# Minibinder variants against 50S ribosomal protein L18e

The target is 50S ribosomal protein L18e from the DPANN group.

Target sequence: MKLRNFTDNSKKELILALKKQHVKDKKQLWLDLAKRLNKASRNMPAVNLKKIEQNTKENDIVIVAGKILSDGELSKKITLCSFNASESALDKIKEANCKYIGFDELMKLKKLNNVKIMA

Starting binder sequence: NRHRLEERLEDLQLDLQAQMLLLAEYVEEGYYLTSRRDKRENQQNIDDTIREIRNTIRQIRRTKRQIAQQ

All structures and binding effects described here are predicted by computation, and none has been measured in a laboratory.

## D11→A + L21→T

Predicted affinity with D11→A + L21→T is severely compromised relative to the starting design. Both positions lie on the binder's first helix, where D11 forms a salt bridge with target K19 and L21 grazes target K20. The variant cannot be placed reliably on the target. Losing the charge pair is a plausible cause, although the two swaps are not separated. The starting design remains the running best.

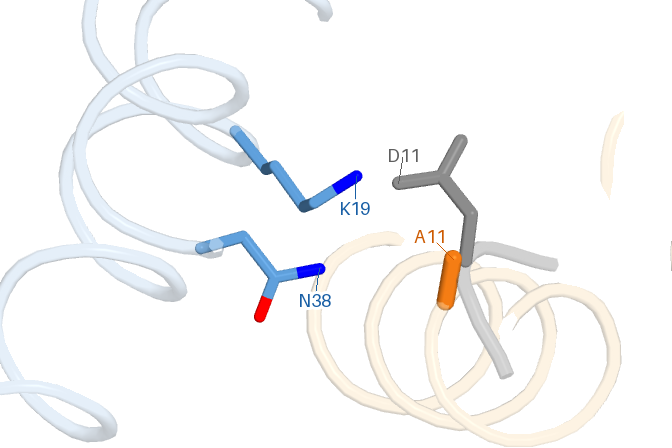
D11→A near target K19 and N38, with the old side chain in gray, the new one in orange and target residues in blue. Only one of the repeated predictions is pictured each time, with dashes for its possible hydrogen bonds; the text counts only contacts that most of the models share.

## Q19→L

If the binder undergoes Q19→L, its complex with the target is expected to form more readily. Binder Q19, on the first helix, only brushes target V23, whereas leucine rests against it. A nonpolar side chain probably suits this valine better than an amide does. Elsewhere, binder E25 adds a salt bridge with target K24, and binder A18 loses contact with target K20. The variant becomes the running best.

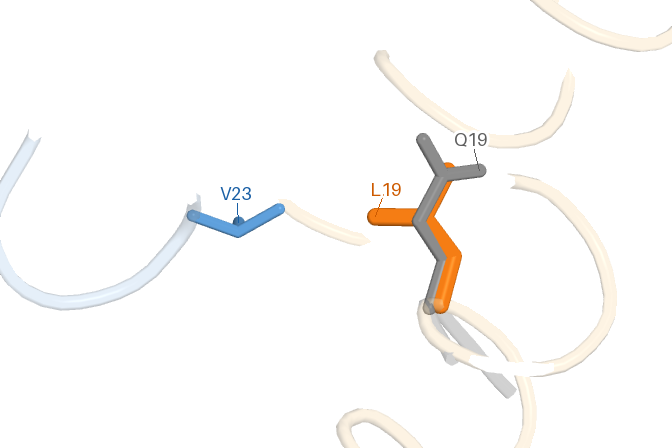
Q19→L beside target V23.

## L14→R

L14→R is likely a major setback for binding. In the running best, L14 on the binder's first helix lies against target K12 and K19. With arginine there, no dependable binding arrangement emerges. Lysine offers a hydrocarbon stem that leucine can cover, but its positive tip would be expected to repel arginine. The swap is dropped.

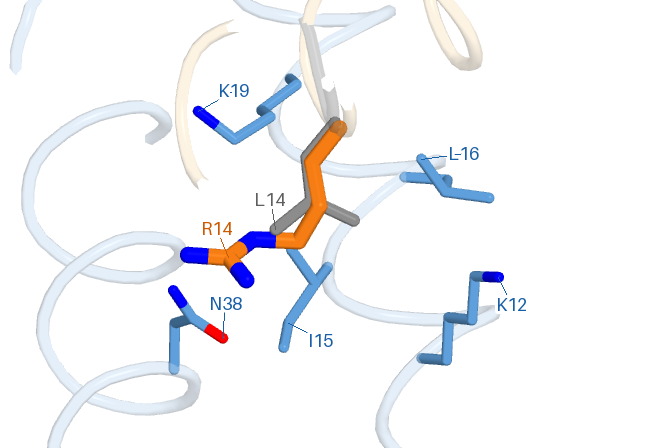
L14→R overlaid on the earlier design's pose, near target K12, L16 and K19.

## E10→A + E25→Y + E52→V

E10→A + E25→Y + E52→V, when placed in the running best, shifts predicted binding sharply for the worse. Binder E25, on the first helix, pairs with target K20 and K24. Binder E10 on the same helix and E52 on the second make only glancing contact with target N38 and V23, respectively. The variant has no well-defined position on the target. Removing these acids probably weakens attraction to a lysine-rich surface, but no single swap can be blamed, and none is kept.

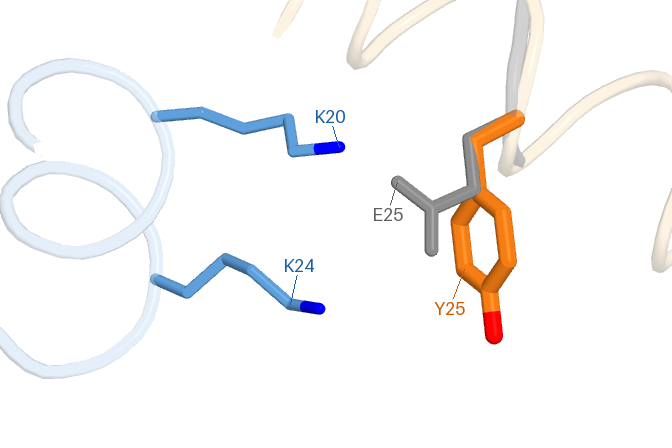
E25→Y overlaid on the earlier design's pose, near target K20 and K24.

## E52→K

Predicted affinity with E52→K is greatly reduced. Binder E52 only skims target V23, yet reversing its charge leaves the complex without a trustworthy structure. That faint contact does not explain the result. Repulsion between the new lysine and the target's nearby lysines is a reasonable inference, and the glutamate stays.

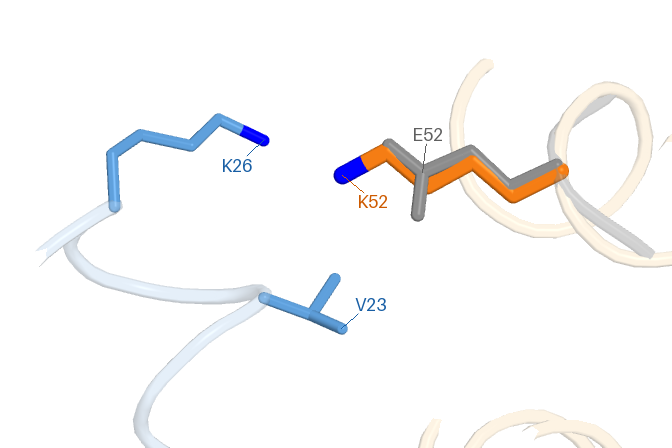
E52→K overlaid on the earlier design's pose, near target V23 and K26.

## E7→R + E25→L

If the binder undergoes E7→R + E25→L, its complex is expected to form far less readily. E7, early in the binder's first helix, has no lasting contact with the target, while binder E25 bridges to target K20 and K24. The variant finds no convincing placement. Leucine cannot replace those charge pairs, and arginine makes the binder more positive, so either swap could contribute. Both are discarded.

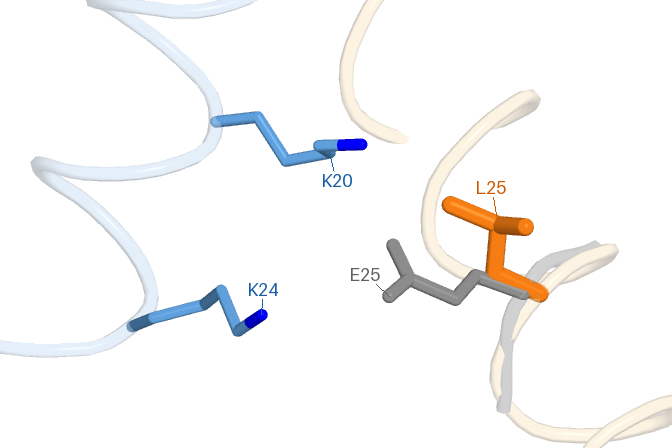
E25→L overlaid on the earlier design's pose, near target K20 and K24.

## D11→G + L14→F + L21→Q

D11→G + L14→F + L21→Q is likely a large step backward for binding. These first-helix swaps remove binder D11's salt bridge with target K19, put a ring where binder L14 meets target K12 and K19, and place an amide where binder L21 now meets target L16. The modelled complex is too uncertain to show new contacts. Glycine also tends to destabilize helices, so several causes are possible. The running best is unchanged.

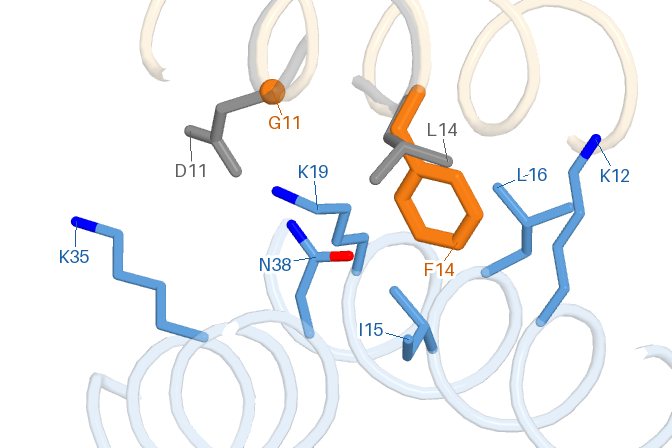
L14→F + D11→G overlaid on the earlier design's pose, near target K12, L16, K19 and N38.

## A18→E

A18→E, when placed in the running best, moves predicted binding strongly in the unfavorable direction. Binder A18, on the first helix, sits against target K19. In the variant the binder docks differently, with E18 touching target R4 and F6, forming a salt bridge with target K67 and hydrogen bonding to target N84. Although an acid might seem suited to a neighboring lysine, the original arrangement probably lacks room for it. Alanine is retained.

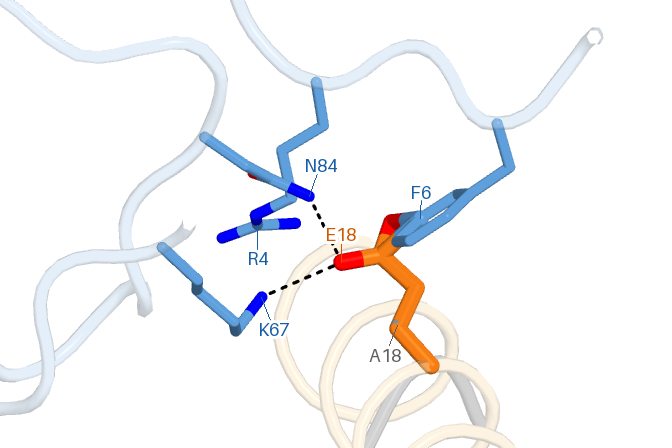
A18→E with the old binder overlaid on the new pose, near target R4, F6, K67 and N84.

## Q44→R + I67→L

Predicted affinity with Q44→R + I67→L is improved. Both positions are on the binder's second helix, and neither holds a persistent contact with the target before or after the swaps, so contacts do not explain the gain. Arginine and leucine both favor helices and might steady the fold, but this is conjecture. The pair is carried forward in the new running best.

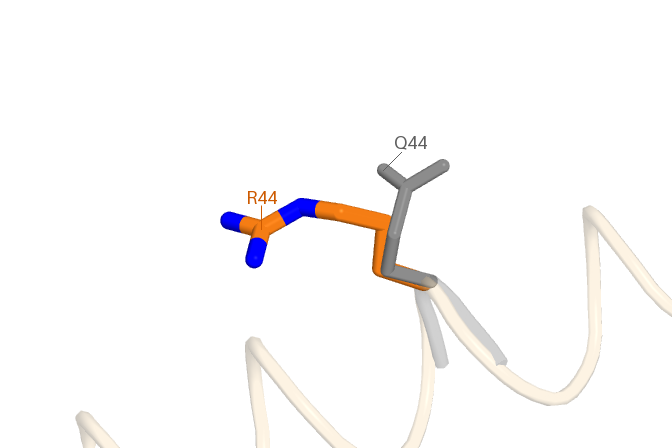
Q44→R, with no target residue close enough to be drawn.

## L14→I

If the binder undergoes L14→I, its complex is predicted to form much less readily. In the current running best, binder L14 touches target L16 and K19, whereas isoleucine reaches only K19. Binder Q17 also loses a hydrogen bond to target K12, and binder E25 loses its salt bridge with target K24. Isoleucine branches closer to the backbone than leucine does, and in this sequence context that may cost it the nonpolar contact with target L16. The variant is set aside.

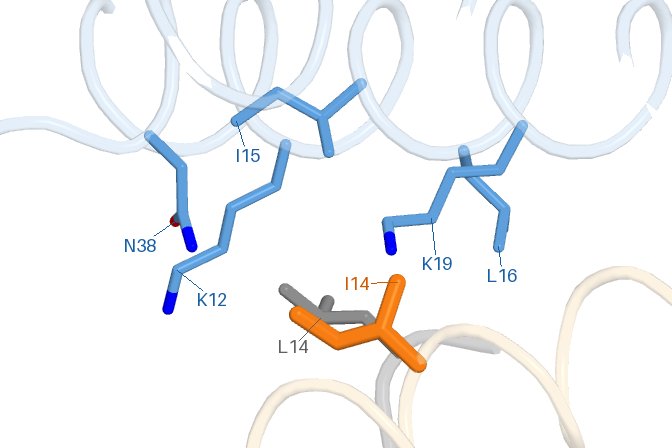
L14→I near target K12, L16 and K19.

## E10→S + A18→Q

E10→S + A18→Q is likely a serious setback for binding. The binder again adopts a different pose. Its position 10 loses a marginal contact with target N38, and its position 18 leaves target K19 to hydrogen bond with target N84. The resemblance to A18→E suggests that side-chain size at position 18 is the problem, although E10→S may contribute. Neither swap is adopted.

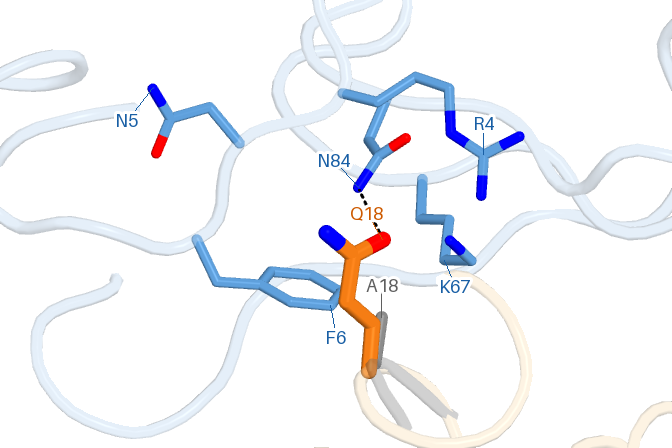
A18→Q with the old binder overlaid on the new pose, near target R4, F6, K67 and N84.

## D11→E + L14→M + D15→P

D11→E + L14→M + D15→P, when placed in the running best, shifts predicted binding very unfavorably. Binder D11 and D15 both pair with target K19, and binder L14 covers target L16 and K19. No credible docked structure is obtained for the variant. Proline is the leading suspect because it removes a charge and interrupts backbone hydrogen bonding within the first helix, but the milder swaps are not cleared. All three are dropped.

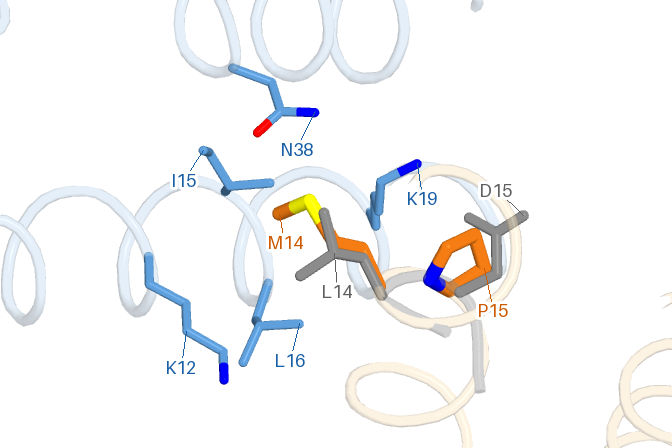
L14→M + D15→P overlaid on the earlier design's pose, near target K12, L16 and K19.

## D15→T

Predicted affinity with D15→T is heavily compromised. The salt bridge between binder D15 and target K19 becomes a hydrogen bond from threonine to the same lysine. Because the partner is unchanged, the result suggests that the negative charge matters and a neutral hydroxyl is a poor substitute. Threonine's weaker preference for helices may add to the cost. Aspartate stays.

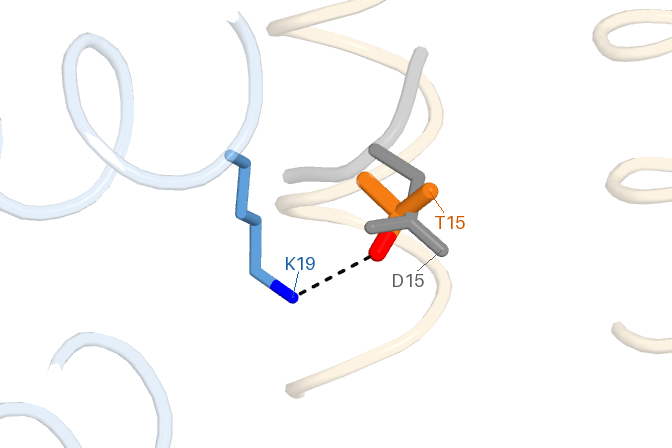
D15→T beside target K19.

## L19→I + E25→D

If the binder undergoes L19→I + E25→D, its complex is expected to form about as readily as before. Binder I19 makes lighter contact with target V23 than leucine does. The shorter binder D25 keeps the salt bridge with target K20 but not with K24, and binder Q17 loses its hydrogen bond to target K12. These contacts appear to be dispensable here, perhaps because both swaps preserve the chemical character of their positions. With no clear gain, the running best stands.

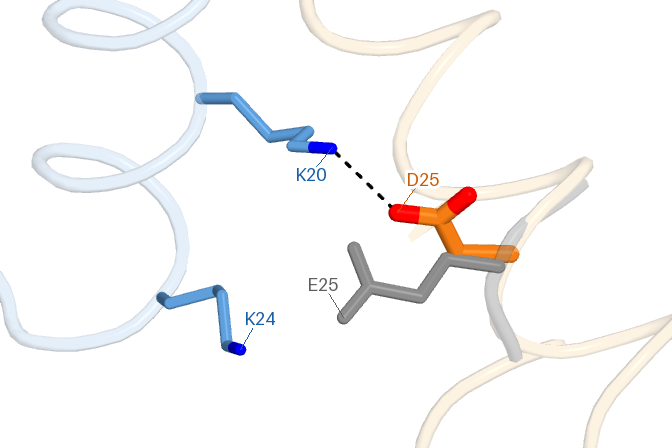
E25→D near target K20 and K24.

## L14→I + L22→Q + Y26→W

L14→I + L22→Q + Y26→W is likely an improvement in binding. On the first helix, binder Q22 keeps leucine's contacts with target V23 and K24 and replaces nonpolar contact with target K20 by a hydrogen bond. Binder W26 lies against target K24, which tyrosine only grazes, and its broader ring plausibly covers more of the lysine stem. Binder L21 gains contact with target K20, while binder Q17 loses its hydrogen bond to target K12 and binder E25 its salt bridge with target K24.

Binder I14 now retains both target L16 and K19, unlike in the single-swap variant, so its effect appears to depend on the accompanying swaps. None of the three can be credited alone, and all enter the running best.

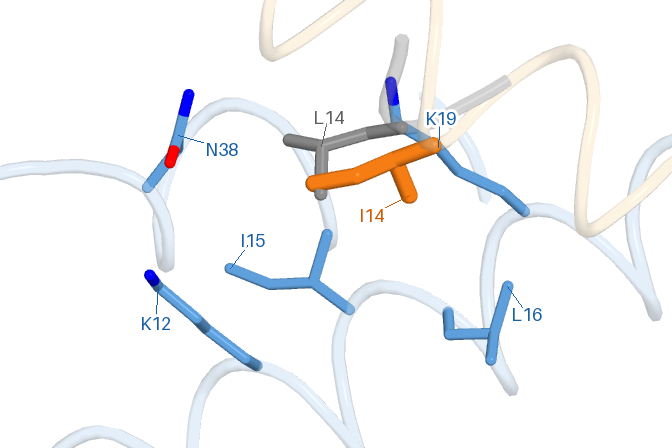
L14→I, as part of the triple swap, near target K12, L16 and K19.

## Q22→V

Q22→V, when placed in the running best, shifts predicted binding steeply downward. Binder Q22 hydrogen bonds to target K20 and rests against target V23 and K24, whereas valine makes only nonpolar contact with K20. Binder I14 also loses target L16. Since leucine serves at position 22 in earlier designs, valine's short reach probably matters as well as the missing hydrogen bond. Glutamine is retained.

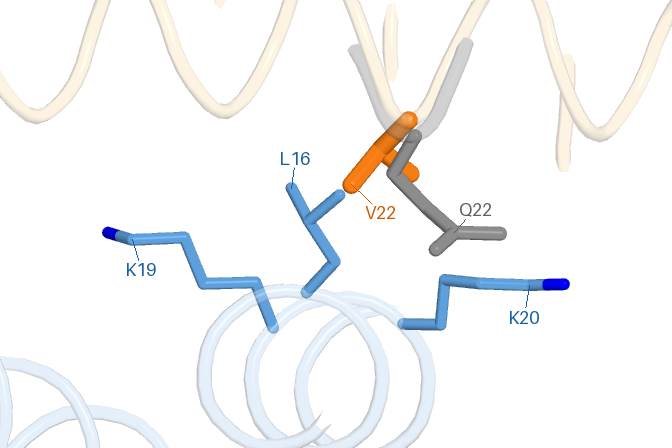
Q22→V with the old binder overlaid on the new pose, near target L16, K19 and K20.

## I14→F + Q17→E

Predicted affinity with I14→F + Q17→E falls drastically. Binder I14 and Q17, both on the first helix, share contact with target L16, and I14 also meets target K19. The variant's placement on the target is unresolved. The ring may be too bulky, or the new charge may sit poorly beside a leucine. Neither swap is tested alone, and neither is kept.

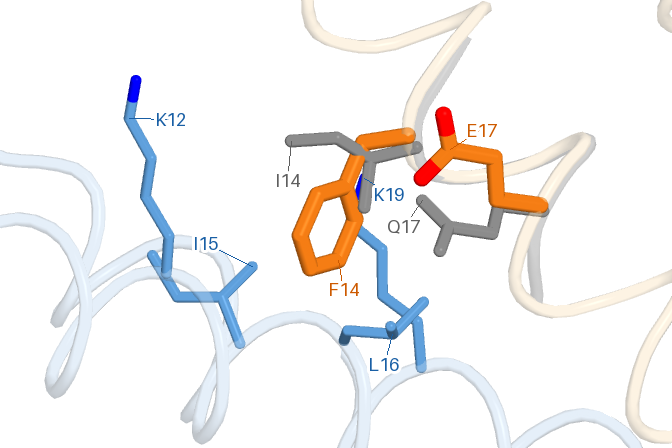
I14→F + Q17→E overlaid on the earlier design's pose, near target K12, L16 and K19.

## L21→V + Q22→W + E52→K

If the binder undergoes L21→V + Q22→W + E52→K, its complex is expected to form far less readily. The pose changes: binder position 21 loses target L16 and K20, and position 22 leaves target K20, V23 and K24 for K19. Binder E52, which by this stage forms a salt bridge with target K26, becomes a lysine with no stable partner. E52→K is already damaging alone in an earlier design, so the other swaps cannot be judged individually. The running best is unchanged.

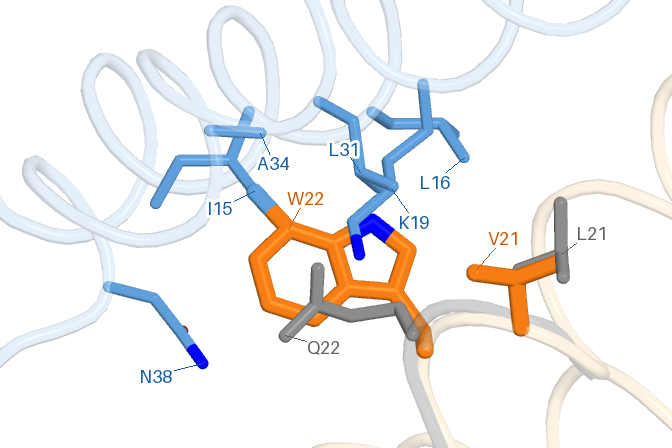
Q22→W + L21→V with the old binder overlaid on the new pose, near target L16, K19, L31 and A34.

## Q22→M + T63→V

Q22→M + T63→V is likely a substantial setback for binding. Binder T63, on the second helix, has no consistent target contact. Methionine has roughly the reach of binder Q22 but lacks the amide that bonds to target K20. The variant yields no reliable complex. The lost hydrogen bond may matter in this context, though an effect of T63→V on the fold cannot be excluded. Both swaps are dropped.

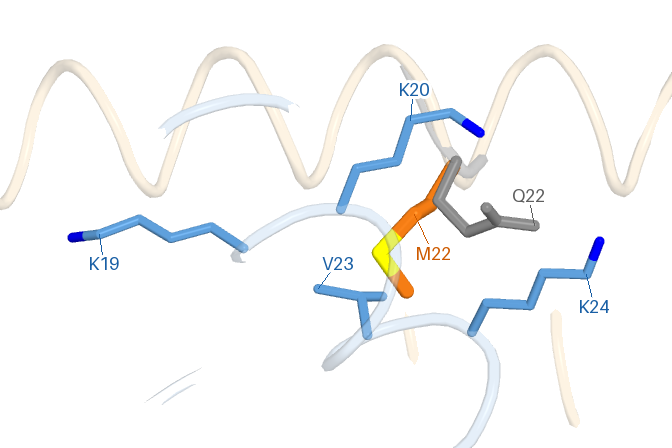
Q22→M overlaid on the earlier design's pose, near target K19, K20, V23 and K24.

## The best design and what the target favors

The best design overall carries L14→I + Q19→L + L22→Q + Y26→W + Q44→R + I67→L. It is predicted to bind far better than the starting design, and its interface is modelled with confidence.

Final binder sequence: NRHRLEERLEDLQIDLQALMLQLAEWVEEGYYLTSRRDKRENQRNIDDTIREIRNTIRQIRRTKRQLAQQ

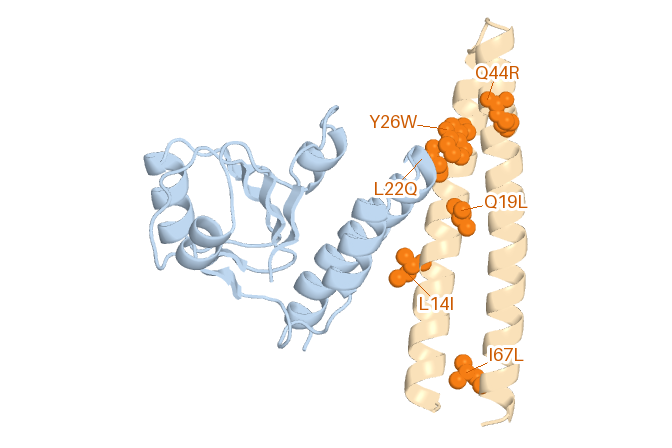
The final complex, with the target in pale blue, the binder in pale orange and side chains that differ from the start as orange spheres.

The predictions favor a binder whose first helix meets the target's lysine-rich helical face with acidic side chains. Binder D11 and D15 pair with target K19, binder E25 with target K20, and binder E52, from the second helix, with target K26 in a loop. Single swaps support the acids at positions 15 and 52, while the evidence for 11 and 25 comes from combined swaps. Aspartate appears tolerable at 25.

Among these charge pairs, the predictions favor closely fitting, mostly nonpolar contacts. Binder position 14 suits leucine or, in the final context, isoleucine against target L16 and K19. Binder Q17 and L21 also cover target L16, and binder L19 covers target V23. Position 18 favors a small alanine against target K19 and K20. Glutamine at 22 and tryptophan at 26 do well as part of one combined swap, the former bonding to target K20 and touching V23 and K24, the latter resting on K24.

The predictions argue against positive charge at binder positions 14 and 52, loss of charge at 15, larger side chains at 18 and valine at 22. Variants with phenylalanine at 14, or glycine or proline within the contact helix, also fare poorly, though only in combination with other swaps. Even a conservative swap such as L14→I needs to be evaluated in the full sequence that will carry it.